# Designing a minibinder for a Streptomyces PadR regulator

The target was a PadR family transcriptional regulator from Streptomyces.

Target sequence: MAAEGLRGRKEYALTGGGLAELRHWLTATEPQRTVRSDILLRVFFLGVLTPARGRAYLAGLAEMSEREHDELRRLTESIDWGDDSLSVHGRIALEYGLRFNAMRREWAEWAADQIE

Starting binder: NKKAKKIEQLLKLAAKLIKMFFGDDDDDDDDDGDESYVLYAKARFLIAAAASAESESESESELYYRTSFSDDEMKRLKKKDPKFVNQYIEEVPQ

The predicted pose of the binder on its target:
């Protein structure tokens, strides 16, 4: 049983062309600027619900954002950070996630207070 | 092994951030944006590459950034990004 699970995996490597394409993508293309937000789209339509249901929906978003923030914080504490490049860039990416969820929680709480 | 543990920890971080900002892949619901599955597969190579560069001098000849996939994972990746699978990675003989 366990041996068959291990047997089903194969190793793959990035080719020299793959590494070159990655470097090209990072330096020669711009990040996608279009943001798709299912949450924001749904906010435009919350008025079809009662005010209490609209507030509850936004309170749920705040709770979800707080849970995501807590998960990232726990992950931060579990990682053996050093001064290496991987740690530095990983920390930068993690901080984006932390700040995003803190902002989304605050926004959702404020938004819930705006209904009625 | 400290390096292997750090790689595992950072893969966990990458998986979490990708799921958070790009979502889980819906089976038959192909939207326009990047697929979280493909992005995570690419991140696995990048993290392995960064860890390897730490222990060696910079060289184009050290280009075997490796990770493993099951046949089902590879079939799904090839469906989602055939150019990446066909041109930018190769199976390592074992």
């Amino acid at each position: 049983m366990a041996a068959e699970g291990l047997r089903g995996r194969k190793e793959y490597a990035l080719t020299g062309g793959g590494l070159a394409e990655l470097r090209h993508w990072l330096t020669a293309t711009e990040p996608q600027r279009t943001v798709r937000s299912d949450i924001l789209l749904r906010v435009f339509f919350l008025g079809v619900l009662t005010p209490a249901r609209g507030r509850a929906y936004l309170a749920g978003l705040a709770e979800m954002s707080e849970r995501e923030h807590d998960e990232l914080r726990r992950l931060t504490e579990s990682i053996d950070w050093g001064d290496d490049s991987l740690s530095v860039h990983g920390r930068i990416a993690l901080e984006y996630g932390l700040r995003f969820n803190a902002m989304r929680r605050e926004w959702a709480e404020w938004a819930a207070d705006q209904i009625e | 092994n400290k390096k292997a543990k750090k790689i595992e920890q950072l893969l966990k971080l990458a998986a979490k951030l990708i799921k958070m900002f790009f979502g889980d892949d819906d089976d038959d619901d192909d939207d326009d944006g990047d697929e979280s599955y493909v992005l995570y597969a690419k991140a696995r190579f990048l993290i392995a590459a960064a860890a390897s560069a730490e222990s060696e001098s910079e060289s184009e000849s050290e280009l075997y950034y490796r990770t493993s996939f099951s046949d089902d994972e590879m079939k799904r990746l090839k469906k989602k990004d055939p150019k990446f699978v066909n041109q930018y990675i190769e199976e390592v003989p074992q």

All structures and outcomes here are computer predictions, and none has been confirmed by experiment.

## The first helix and the contact with target Tyr12

Step 1, K16N in the binder's first helix, weakened predicted binding. Lys16 had formed salt bridges with the target's Glu68 and Glu71, whereas the asparagine variant could not be placed reliably. A short, neutral side chain probably lacked the reach and charge this acidic patch suits.

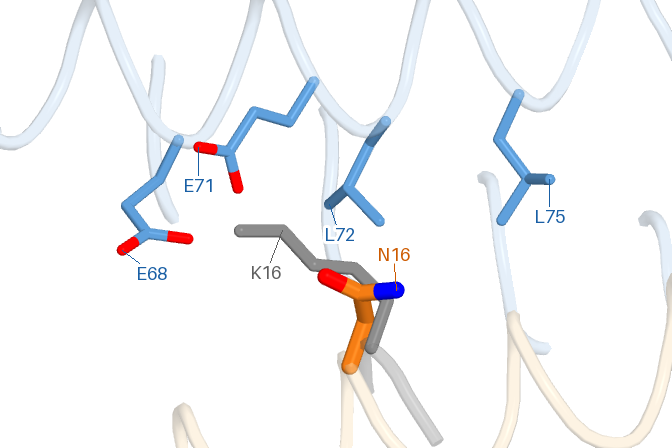
K16N near target Glu68 and Glu71, with the old side chain in gray, the new one in orange and target residues in blue. Only one of the repeated predictions is pictured each time, with dashes for its possible hydrogen bonds; a bond that most other predictions lack is treated as absent in the text.

Step 2 tried M74V in the third helix, and predicted binding held level. Valine lay against the target's Tyr12 as methionine had, suggesting that a smaller hydrophobic group could do the job. The running best kept Met74.

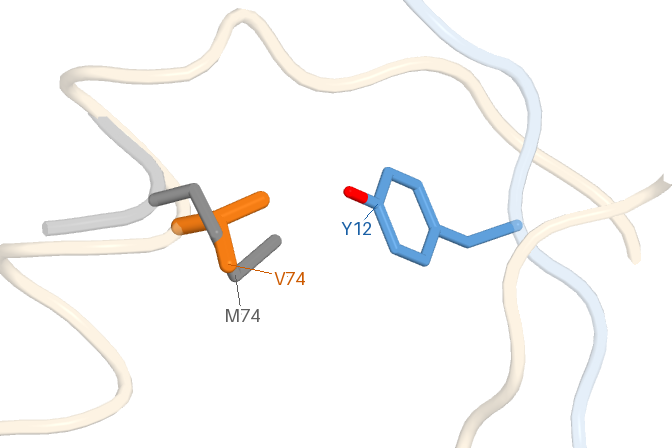
M74V beside target Tyr12.

With L10F in step 3, predicted binding grew stronger. The first helix's Leu10 had touched the target's Leu86, but phenylalanine also reached Ile79, Trp81 and Ser87, and binder Gln9 gained a hydrogen bond to target Asp80. The ring probably filled this largely hydrophobic pocket better, outweighing polar contacts lost elsewhere. This became the running best.

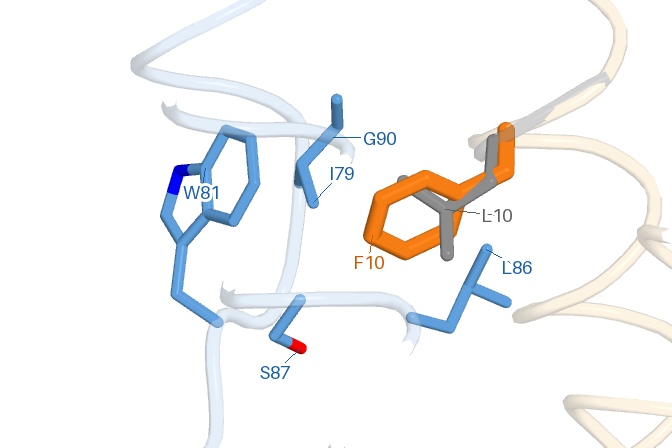
L10F among target Ile79, Trp81, Leu86 and Ser87.

Step 4 combined L13D and K16Y, and predicted binding was far weaker. Binder Leu13 had nestled against the target's Ile79, Gly90 and Leu94, while Lys16 had paired with the glutamates. No dependable complex emerged. Burying an acid and removing salt bridges could each have been costly, but their effects could not be separated.

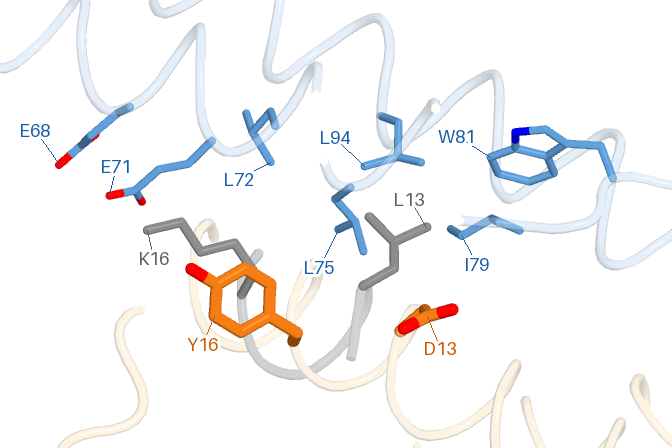
L13D and K16Y near target Glu68, Glu71, Ile79 and Leu94.

M20V, in step 5, gave weaker predicted binding. Binder Met20 had rested on the target's Glu68 and Leu72, whereas valine only grazed Glu68, Phe100 and Asn101. It was probably too short to span the gap, and its branched shape also suits helices less well.

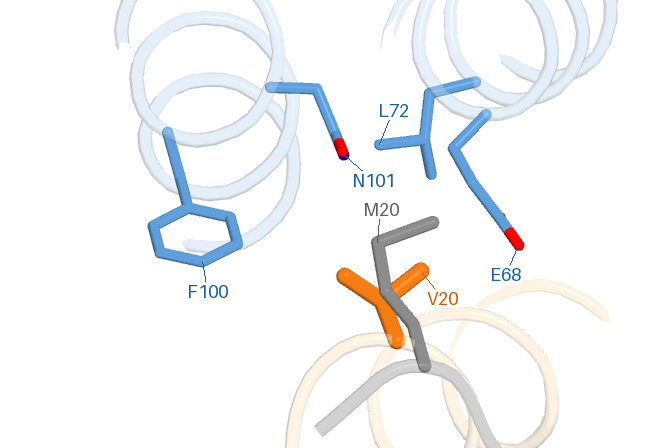
M20V facing target Glu68, Leu72, Phe100 and Asn101.

Step 6 paired L17K in the first helix with E91D in the second strand, leaving predicted binding much weaker. Binder Leu17 had contacted the target's Leu72 and Ala93, and Glu91 had lain along Lys10 and Tyr12. The variant's placement was uncertain. A charge in Leu17's nonpolar surroundings was a plausible cause, though neither change was tried alone.

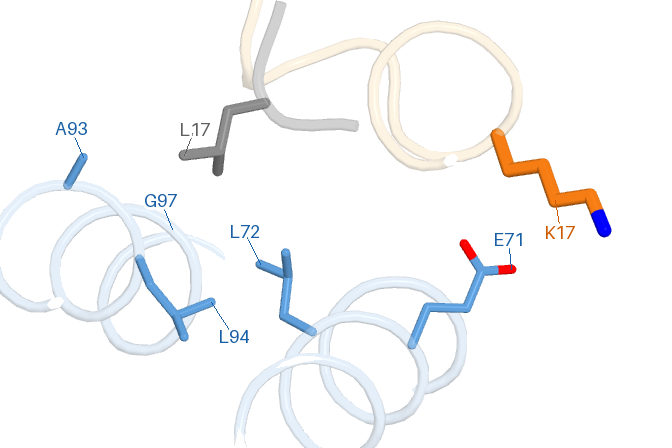
L17K, overlaid on the earlier design's pose, near target Leu72 and Ala93.

In step 7, L13N weakened predicted binding sharply. With leucine gone from the target's Ile79, Gly90 and Leu94, the binder again found no trustworthy position. Even an uncharged polar residue was enough, suggesting that this site needed a hydrophobic side chain.

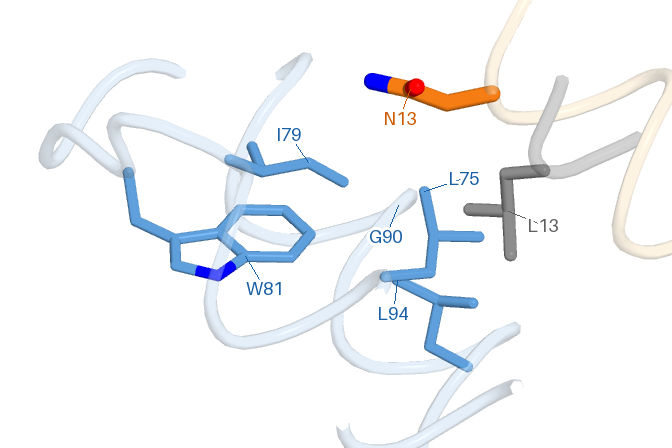
L13N near target Ile79, Gly90 and Leu94.

## The aromatic pocket and the target's strand

Step 8 brought F10Y and I89W, with far weaker predicted binding. Binder Tyr10 hydrogen-bonded to the target's Ser87 but lost phenylalanine's contact with Ile79, and the Gln9 bond to target Asp80 went too. In the second strand, Trp89 kept isoleucine's contacts with target Ala13 and Leu14 and added Tyr12, which binder Phe45 stopped touching. Either larger side chain may have crowded its site.

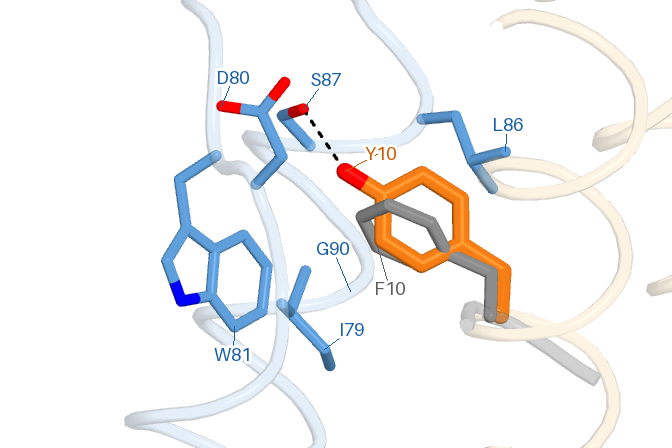
F10Y among target Ile79, Trp81, Leu86 and Ser87.

F45Y and E90V, in step 9, left predicted binding about the same. In the second helix, Tyr45 still covered the target's Ala13 and Leu14, but traded phenylalanine's packing against Tyr12 for a hydrogen bond to its backbone. Binder Val90 preserved glutamate's backbone bond to target Ala13 and its contact with Thr15, as might be expected where strands pair through the main chain. The running best stayed put.

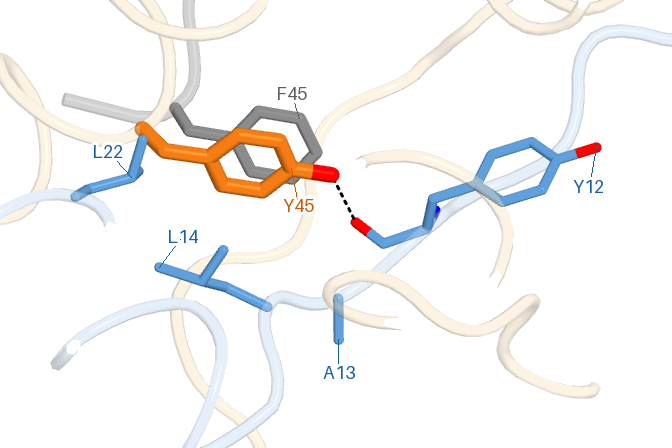
F45Y beside target Tyr12, Ala13 and Leu14.

Step 10, S68T with Q87K, made no real difference to predicted binding. In the first strand, Thr68 retained serine's hydrogen bonds to the target's Arg9 and added packing along Arg9, Lys10 and Glu11. In the fourth helix, Lys87 lost glutamine's hydrogen bond with target Thr15. A gain and a loss may have cancelled, or both may have mattered little. Neither change was kept here.

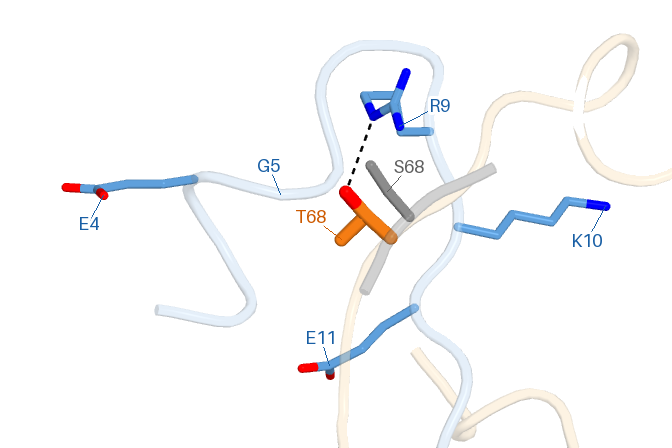
S68T alongside target Arg9, Lys10 and Glu11.

Predicted binding became weaker with F84T in step 11. Phe84, in the binder's fourth helix, had leaned on the target's Leu14, while threonine made no lasting contact. The ring probably supplied hydrophobic cover that a small polar residue could not.

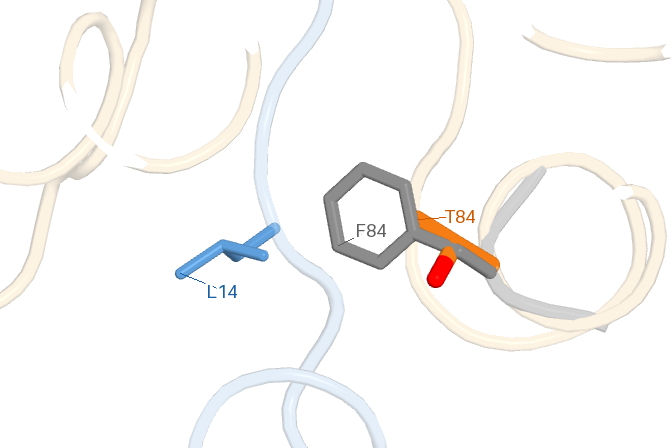
F84T near target Leu14.

## The second helix and neighboring contacts

Step 12 introduced A49G in the second helix, and predicted binding was stronger. Neither residue consistently touched the target, although binder Glu54 gained a hydrogen bond to the backbone of target Ser85. Removing the methyl group may have let the helix settle differently, but the contacts offered no firm explanation. The change joined the running best.

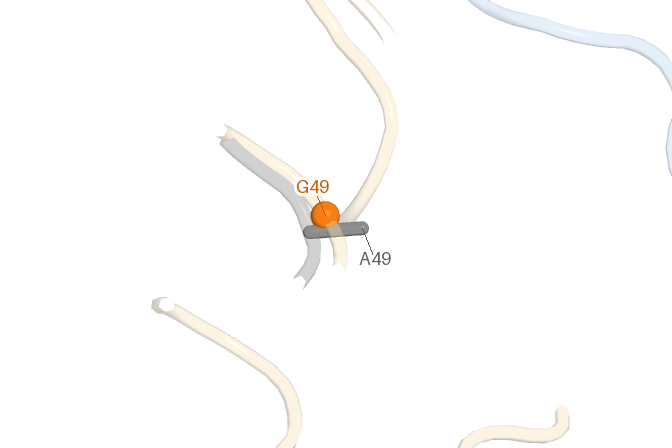
A49G, with no target residue close enough to draw.

After K42Y in step 13, predicted binding was essentially unchanged. Neither lysine nor tyrosine at this second-helix position held a steady target contact, so the ring apparently had little to offer. Binder Glu54 lost its bond to target Ser85, suggesting that this bond was not decisive. Lys42 stayed.

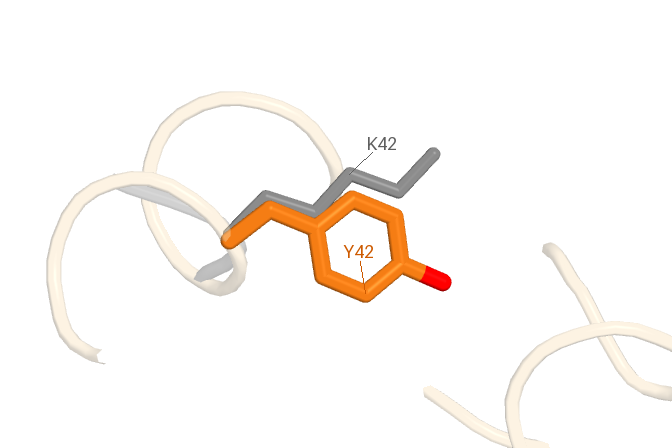
K42Y, with no target residue near enough to show.

Step 14 returned to the first helix with M20Q, and predicted binding remained similar. Glutamine exchanged methionine's packing against the target's Glu68 and Leu72 for a hydrogen bond to Asn101. Given valine's result, length seemed more important here than hydrophobicity. The running best retained methionine.

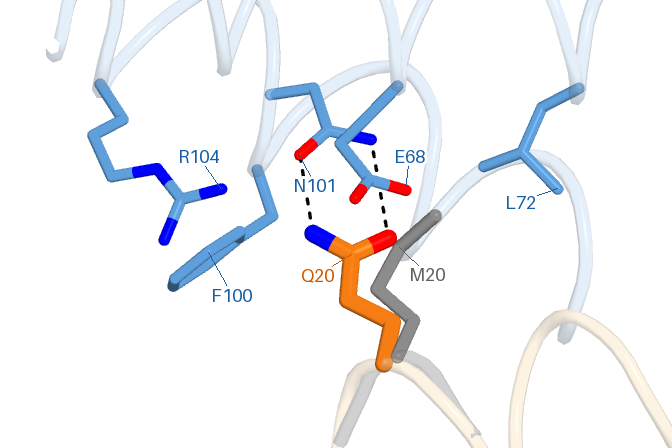
M20Q near target Glu68, Leu72 and Asn101.

Step 15 joined F45V to S70Q and produced weaker predicted binding. Binder Val45 kept the target's Leu14 but let go of Tyr12 and Ala13, and binder Phe84 also lost Leu14. In the first strand, Gln70 lay against target Arg9, which serine had only brushed. Losing the ring was the likelier cause, though the pairing left that unproven.

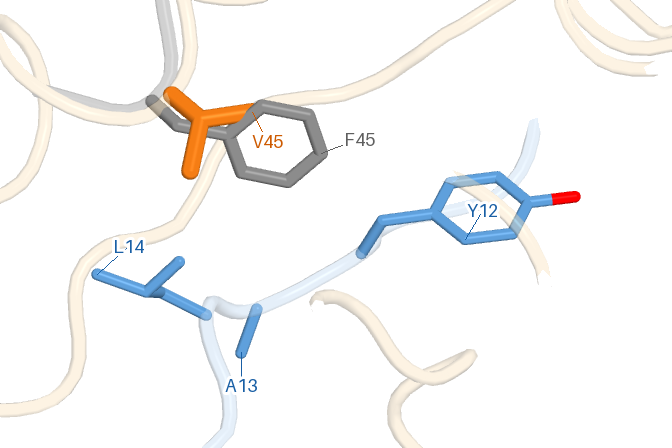
F45V beside target Tyr12, Ala13 and Leu14.

For F22V and S68T in step 16, predicted binding came out stronger. Phe22, in the first helix, had made no steady target contact, and valine only skimmed the target's Arg36. Thr68 kept the hydrogen bonds to target Arg9 while adding contact with Lys10 and Glu11. Elsewhere, binder Asp32 formed a salt bridge with target Arg36, and binder Leu39 and Lys42 met target Trp25 and Leu22, respectively. Removing the ring may have let this region approach, but neither change had been tried alone. Both were kept.

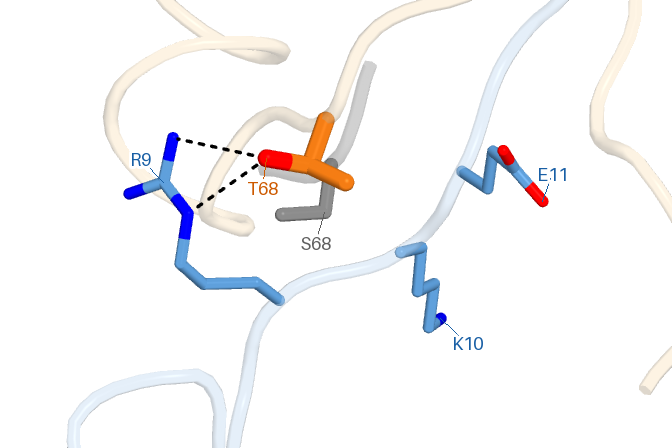
S68T beside target Arg9, Lys10 and Glu11.

## What this target wants from a binder

The best design carried L10F, F22V, A49G and S68T. Its interface was modelled with confidence, and its predicted binding was far stronger than the starting binder's.

Final binder: NKKAKKIEQFLKLAAKLIKMFVGDDDDDDDDDGDESYVLYAKARFLIAGAASAESESESESELYYRTTFSDDEMKRLKKKDPKFVNQYIEEVPQ

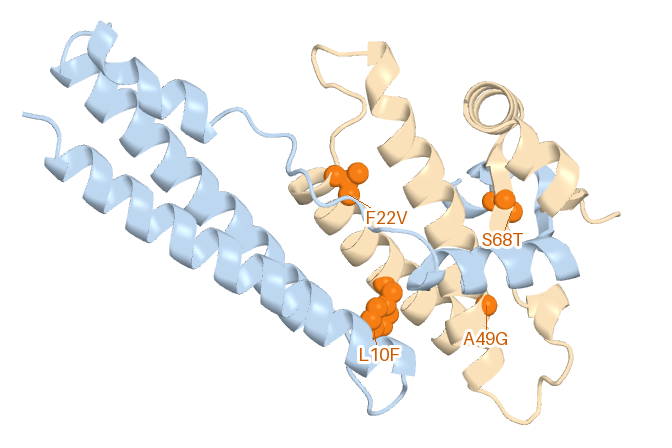
The final complex, with the target in pale blue, the binder in pale orange and side chains that differ from the start as orange spheres.

Along the binder's first helix, the predictions favor phenylalanine at position 10 for the target's Ile79, Trp81 and Leu86 pocket, leucine at 13 and probably 17, and lysine at 16 opposite Glu68 and Glu71. Position 20 appears to need length, with methionine or glutamine both serving.

Along the target's strand from Arg9 to Leu14, the modelled interface relies on backbone pairing with both binder strands, with aromatic cover from position 84 and probably 45. Threonine at 68, valine at 22 and glycine at 49 belong to the favored combination, though their roles are less clear.

The predictions argue against polar residues at 13, losing the lysine at 16, and short side chains at 20 or 84. On the evidence of paired changes only, they also discourage a charge at 17, a small residue at 45, and tyrosine at 10 together with tryptophan at 89.